The binder covers a mostly helical surface on its target, a bacterial four helix bundle protein. Two stretches far apart in sequence meet here, placing leucines and a methionine among glutamines, serines and charged residues.

Target: MPSKAGSRSYKDLLVWQQAISLVKTIYQLTAAFPNSELYGLTAQMRRAAISIPSNIAEGQARQSVREFAQFVSHAEGSAAELETQLIISTNLDFAPATKARDALEALAGIRKMLASLRRKLSEKSKGISYLETRN

Starting minibinder, 76 residues: SLEERIRRLFNEEFFPLDSEALREFARELARRARERFGSDEEAVAKISRFFSDLYEATEGAISFSEILEAFESRFS

Computed backbone of the complex, before any changes:
């Protein structure tokens, strides 16, 4: 892929950095959850949050643009799971409403970036550069 | 310095990690900008507008190396 110039791989991706920042947000948010949830919703949300940047990183480590797109799709699934868990935590009054809203907004941005990345990768597997098409 | 101004510009709104990759990116972009613009003030203004447009066009699906490539294409 001649248009892929990233010698630093996934760490150079905006979406990966945003996803890493979201993991910190989720750990901070879930630290306030009841201790009875330590191995319940707290653990599930932290796992889902970590899975987002983990899937991006694993996908880029693959040798195939098609495989990378598949892992981006897995990251999208983890993002949907986390969104559901944030809503549950709000309905249970575990999370302060303002912090949950901020996390949901950050997550929505990440989901949009993931969808765009997956579309760009699909176009690259067909030999069309996303940036070249836009210019 | 131009490098520090660029690093802050990208870090504050877009790349939240103050990583070695961000610092290398800012250094390289500053180097390329000095070859093309007459002052640090012009460089920051041009880079800010350039990236705002690029961010919208890519919907954030972009990497440091892709930003550098787009900058070269736009300002060479």
């Amino acid at each position: 892929m001649p248009s892929k110039a990233g010698s630093r791989s996934y760490k150079d991706l905006l979406v990966w950095q945003q996803a890493i920042s979201l993991v910190k947000t989720i750990y901070q948010l879930t630290a306030a959850f009841p201790n009875s949830e330590l191995y319940g919703l707290t653990a599930q949300m932290r796992r889902a949050a970590i899975s987002i940047p983990s899937n991006i990183a694993e996908g880029q480590a693959r040798q195939s643009v098609r495989e990378f797109a598949q892992f981006v799709s897995h990251a999208e699934g983890s993002a949907a799971e986390l969104e559901t868990q944030l809503i549950i935590s709000t309905n249970l009054d575990f999370a302060p409403a303002t912090k949950a809203r901020d996390a949901l907004e950050a997550l929505a941005g990440i989901r949009k970036m993931l969808a765009s990345l997956r579309r760009k990768l699909s176009e690259k597997s067909k030999g069309i550069s996303y940036l070249e098409t836009r210019n | 310095s131009l490098e520090e101004r660029i690093r802050r510009l990208f870090n504050e709104e877009f790349f939240p990690l103050d990583s070695e990759a961000l610092r290398e990116f800012a250094r390289e972009l500053a180097r390329r900008a000095r070859e093309r613009f007459g002052s640090d003030e012009e460089a920051v203004a041009k880079i800010s507008r350039f990236f705002s447009d690029l961010y919208e066009a890519t919907e954030g699906a972009i990497s440091f190396s892709e930003i550098l490539e787009a900058f070269e294409s736009r300002f060479s």

At the start, the binder's loop after helix 1 lies against target L14, Q17 and Q18, while its loop after helix 3 reaches from target D12 across to K112, S116 and K120. All structures and outcomes here are computed predictions, with no experiment behind them.

## Round 1: F10 and S19

Should F10->Y and S19->N be adopted, the target is predicted to be held far more weakly. Binder F10 in helix 1 has no lasting target contact, and loop residue S19 only grazes target Q17. The variant cannot be placed reliably, so contacts do not explain the loss. The starting sequence remains the working design.

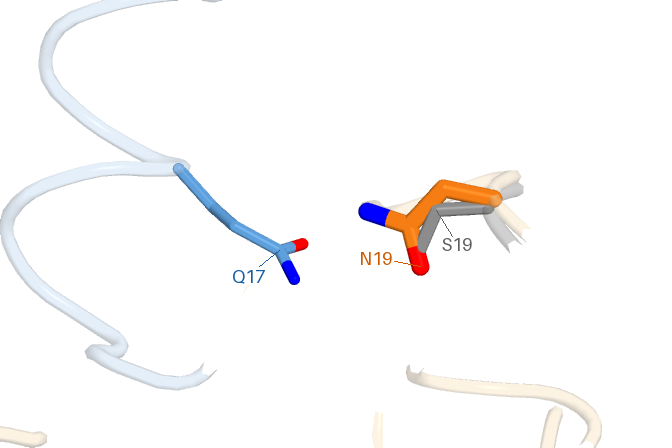
S19->N near target Q17, overlaid on the earlier pose, with the old side chain gray, the new one orange and target residues blue. The close-ups each come from a single predicted structure, whose polar contacts are dashed; a bond that most other predictions lack is treated as absent in the text.

## Round 2: F15 and I62

Modeling suggests that, upon F15->Q and I62->V, the binder loses affinity. Binder F15 rests against target L14 and Q17, whereas glutamine finds no steady partner. Binder V62 keeps the backbone hydrogen bond to target L14 and adds packing there. Losing the aromatic ring is the likelier cause, and neither change is kept.

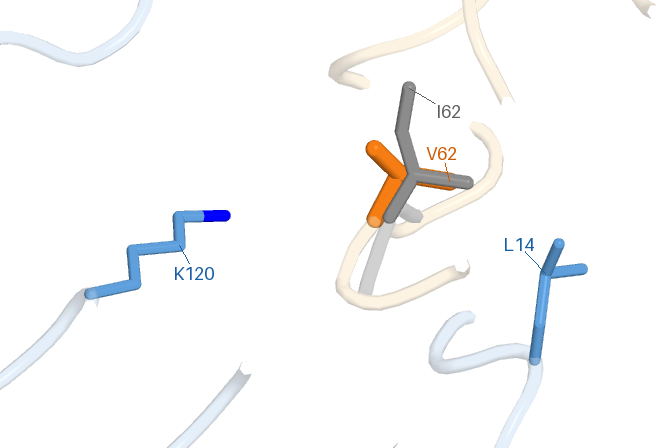
I62->V beside target L14 and K120.

## Round 3: F14 and P16

The F14->A, P16->S variant's predicted affinity sinks below that of the working design. Binder F14 hydrogen-bonds to target Q18 through its backbone, and P16 sits against target Q17, Q18 and S21. The new pose is uncertain, but less bulk and a looser loop could both contribute. The pair is dropped.

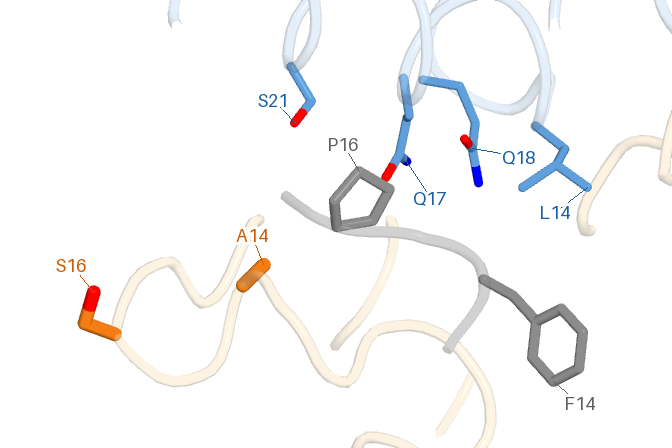
F14->A and P16->S overlaid on the earlier pose, with target L14, Q17, Q18 and S21.

## Round 4: L17 and F64

The pair L17->I and F64->I is predicted to be affinity-neutral. Binder L17 touches target W16, Q17 and I20; isoleucine touches I20 and S21 and gives up a backbone hydrogen bond to Q17. In helix 4, binder I64 preserves the backbone bond and packing with target D12. These hydrophobic swaps seem tolerated but are not carried forward.

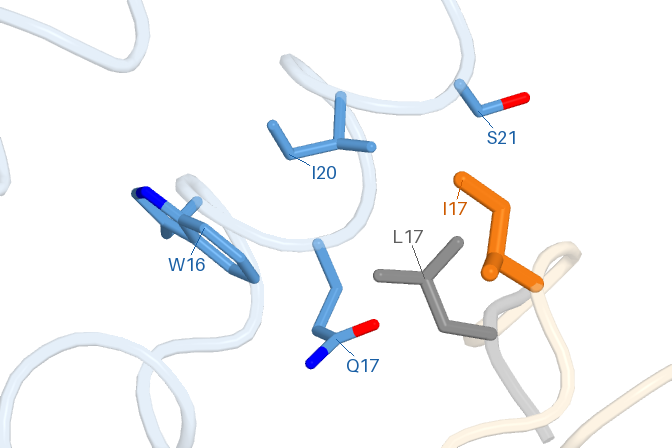
L17->I among target W16, Q17, I20 and S21.

## Round 5: E59 and E72

Following E59->D and E72->D, the binder is expected to bind about as strongly as before. The shorter acid at binder loop position 59 moves its salt bridge from target R119 to K112, plausibly an even trade. Binder position 72 stays off the interface. The working design is unchanged.

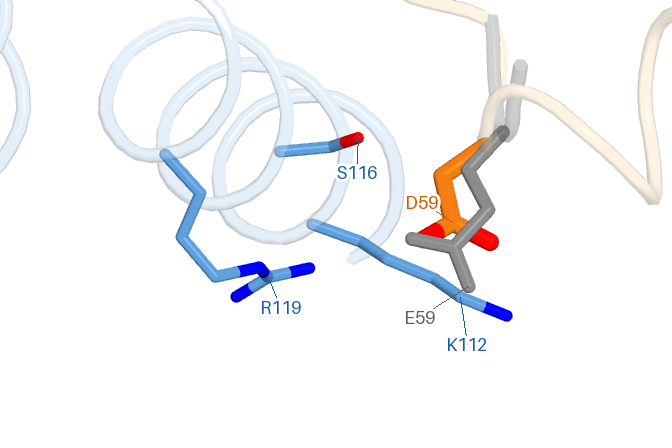
E59->D with target K112, S116 and R119.

## Round 6: E59 and I62

With E59->G and I62->V, the modeled interface is far worse than the working design's, and both are discarded. No dependable pose emerges. Glycine cannot replace binder E59's salt bridge to target R119, and may slacken the loop that aligns binder position 62 with the backbone of target L14.

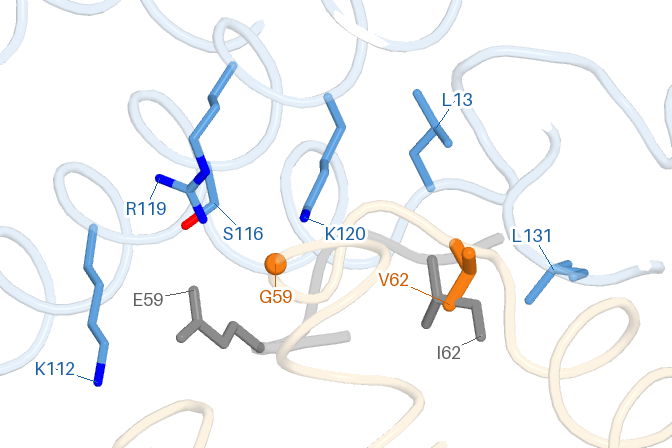
E59->G and I62->V with target L13, K112, S116, R119 and K120.

## Round 7: F14 and T58

Should F14->Q and T58->V be adopted, a far weaker hold is expected. Binder F14 and T58 make backbone hydrogen bonds to target Q18 and S116, respectively. The variant's placement is unresolved; removing a ring from helix 1 or a hydroxyl from helix 3 might disturb those backbones. Neither change stays.

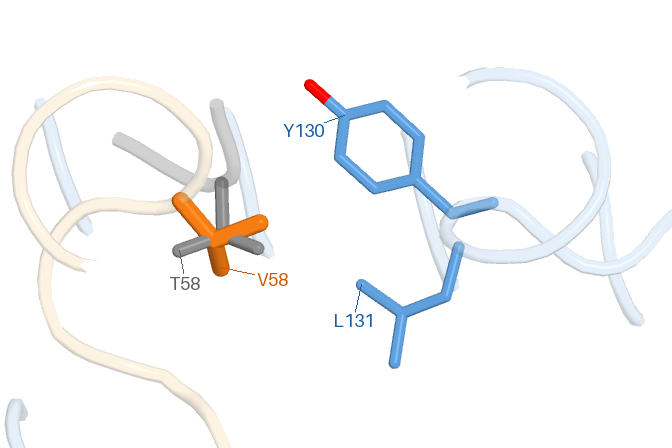
T58->V overlaid on the earlier pose, near target Y130 and L131.

## Round 8: P16 and T58

Modeling suggests that P16->E with T58->S costs the binder affinity, so the pair is set aside. Glutamate puts a flexible, charged chain where the binder's proline meets target Q17, Q18 and S21, while serine trims a methyl from the residue bonded to target S116. Without a trustworthy pose, either could be responsible.

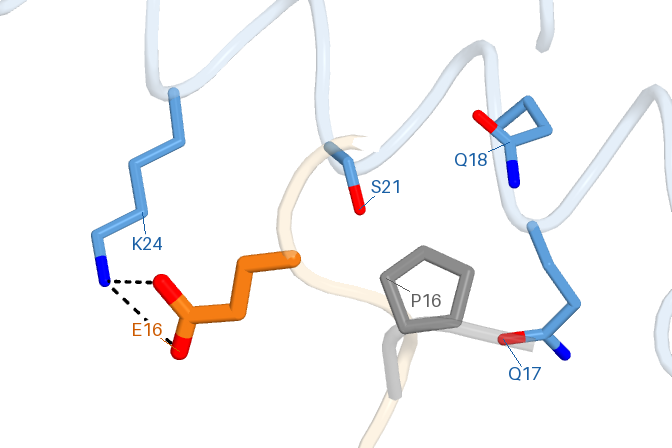
P16->E with target Q17, Q18, S21 and K24.

## Round 9: E59 and A61

The E59->K, A61->G variant's computed affinity falls far below the working design's. Its contacts are uncertain, but lysine would bring positive charge toward target K112 and R119, and glycine removes the methyl that binder A61 lays against target S116 and L117. Both changes are rejected.

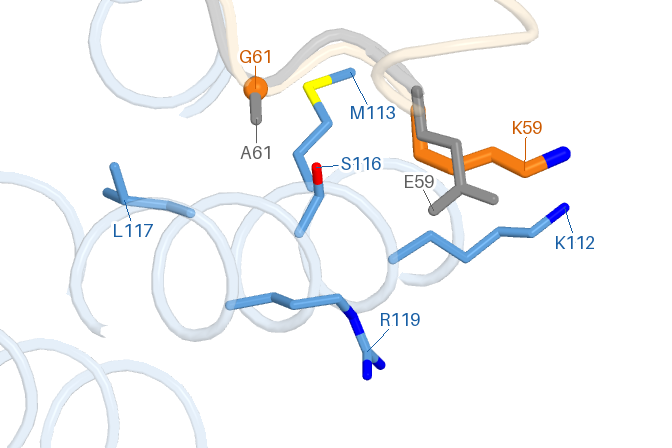
E59->K and A61->G with target K112, M113, S116, L117 and R119.

## Round 10: F14 and P16

The combination of F14->Y and P16->L is predicted to be strongly affinity-reducing and is not kept. The original residues both meet target Q18, while the variant has no convincing placement. Serine, glutamate and leucine all lack proline's backbone constraint, which may matter, though each arrives with a second change.

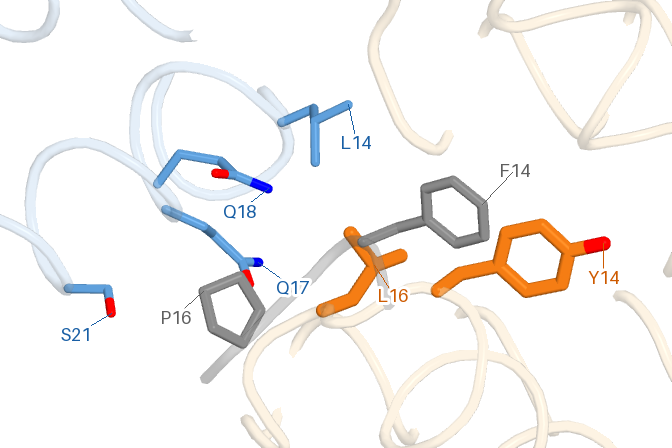
F14->Y and P16->L overlaid on the earlier pose, with target L14, Q17, Q18 and S21.

## Round 11: E59 and A61

Following E59->D and A61->E, predicted binding is far weaker, and the working design stands. No reliable pose is available. Since aspartate is tolerated in round 5, suspicion falls on glutamate, which may be too large and polar for binder A61's place against target S116 and L117.

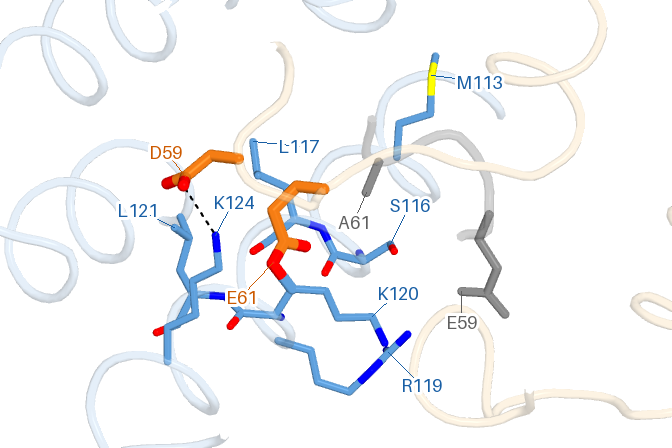
E59->D and A61->E with target M113, S116, L117, R119 and K120.

## Round 12: E13 and E20

With E13->D and E20->D, the modeled interface is about equal to the working design's. Binder position 13 only brushes target Q18 with either acid, and position 20 in helix 2 has no persistent contact. Shortening these peripheral side chains seems to matter little, and neither change is retained.

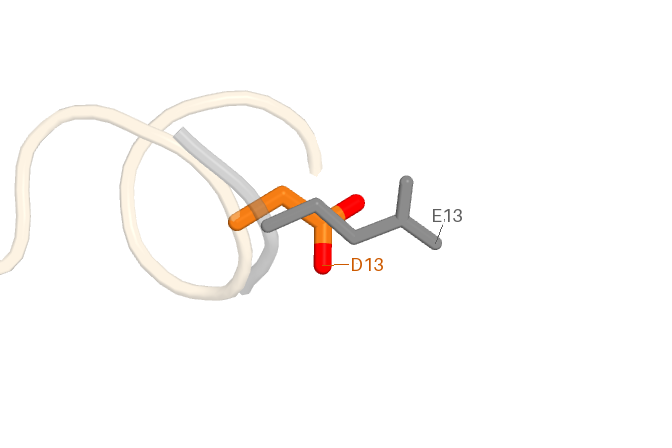
E13->D, with no target residue close enough to draw.

## Round 13: S19 and I62

Should S19->N and I62->M be adopted, the target is predicted to be held more tightly. Binder N19 hydrogen-bonds to target Q17, which serine only skims, and M62 maintains the backbone bond to target L14. The pose shifts: binder F10 and F14 now press on target L14, and F15 on target Q18. Binder F14 loses its bond to target Q18, and F15 and P16 no longer pack against target Q17.

Better burial of the target's leucine may explain the gain. Asparagine also appears in the unfavorable round 1, so it cannot take sole credit. Both changes enter the working design.

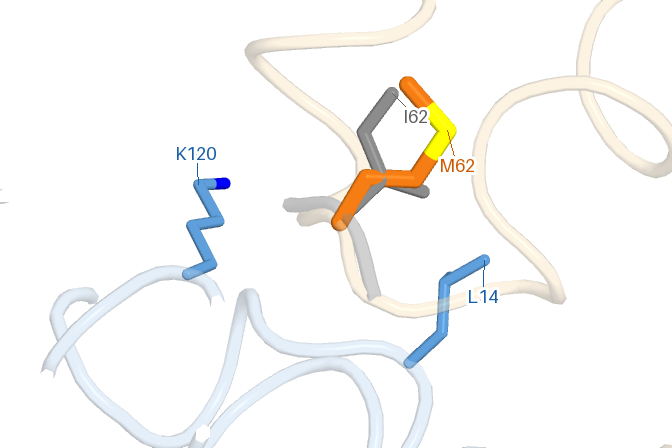
I62->M beside target L14 and K120.

## Round 14: F15 and E59

Modeling suggests that, upon F15->Q and E59->D, the binder loses much of its affinity. Binder F15 now covers target L14, Q18 and M113, whereas glutamine makes only glancing contacts. Binder D59 pairs with target K120 in place of E59's bridge to R119. As in round 2, a polar amide seems a poor substitute for the ring. Neither change is taken up.

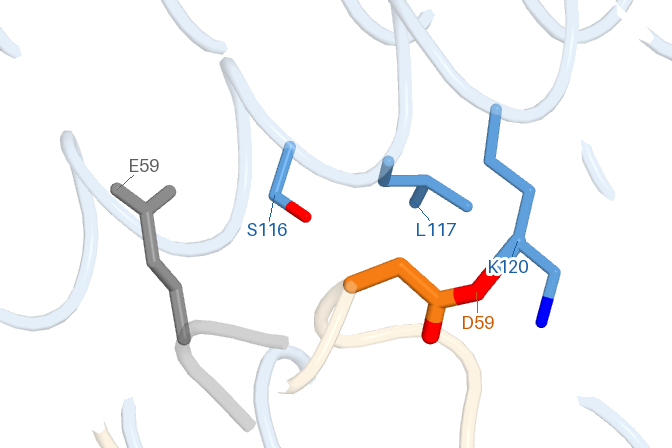
E59->D with target S116, L117 and K120, the old binder overlaid on the new pose.

## Round 15: E12 and E59

The E12->K, E59->D variant's predicted affinity rises far above the working design's. Binder D59 keeps E59's packing against target K112 and hydrogen bond to S116, while its salt bridge moves from target R119 to K112. Binder position 12 in helix 1 has no steady target contact before or after.

The same bridge switch accompanies no gain in round 5, so contacts alone do not explain this result. Aspartate may suit the shifted pose, or lysine may help indirectly by offsetting the binder's nearby acids. Both changes are carried forward.

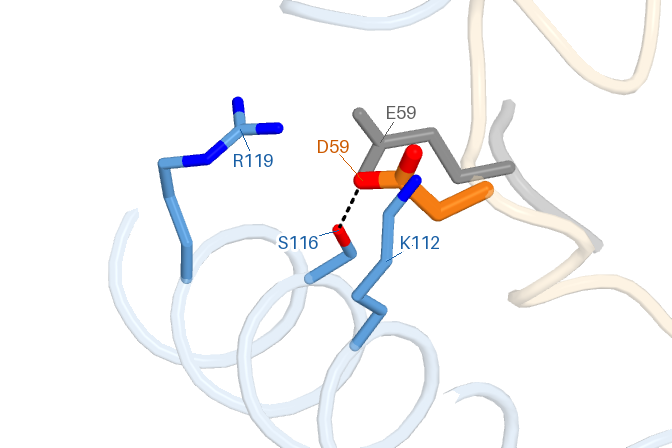
E59->D among target K112, S116 and R119.

## Round 16: F14 and A21

The pair F14->H and A21->S is predicted to be sharply affinity-reducing and is left out. Binder F14 lies against target L14, while A21 in helix 2 scarcely reaches target Q17. The variant cannot be positioned with confidence, but the more polar histidine plausibly covers a leucine less well.

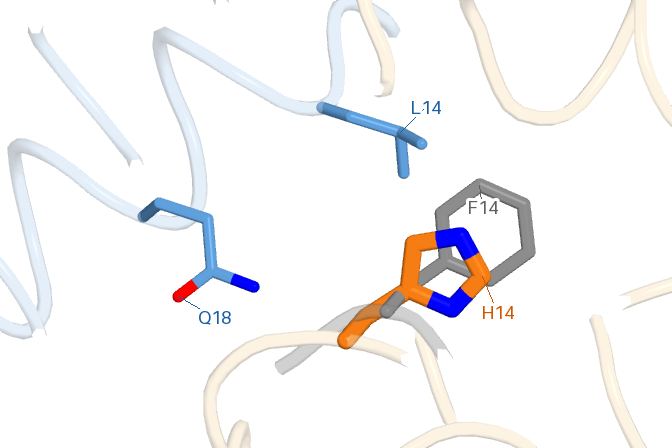
F14->H beside target L14 and Q18.

## What the predictions favor

The best design carries E12->K, S19->N, E59->D and I62->M. It has a confidently modeled interface and is predicted to bind far better than the start.

Final sequence: SLEERIRRLFNKEFFPLDNEALREFARELARRARERFGSDEEAVAKISRFFSDLYEATDGAMSFSEILEAFESRFS

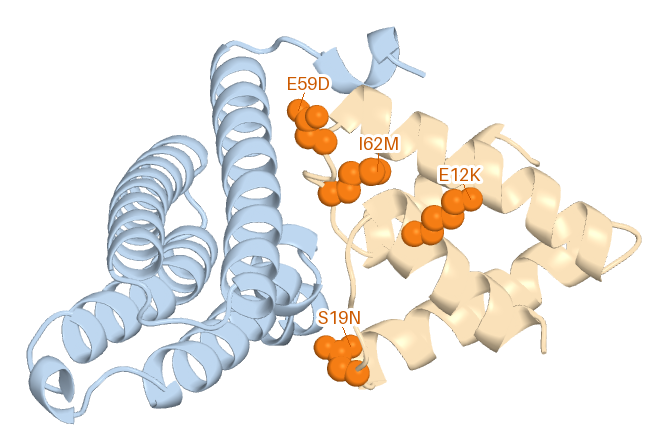
The final complex, with the target pale blue, the binder pale orange and side chains that differ from the start as orange spheres.

The predictions favor a hydrophobic cover over target L14, supplied by binder F10, F14, F15, F64 and I67. Hydrogen bonds surround it: binder M62 and F64 pair backbone to backbone with target L14 and D12, binder S63 and S65 bond to target D12, and binder N19 bonds to target Q17. Against the target's lysine-bearing helix, the favored binder residues are an acid at 59, aspartate in the final pose, and a small alanine at 61 beside target M113, S116 and L117.

The models disfavor smaller or more polar replacements for binder F14 and F15, loss of P16, removal or reversal of the charge at 59, and glycine or glutamate at 61. Variants altering binder F10 or T58 also fare poorly. Because every change comes in a pair, each of these single-position preferences remains an inference.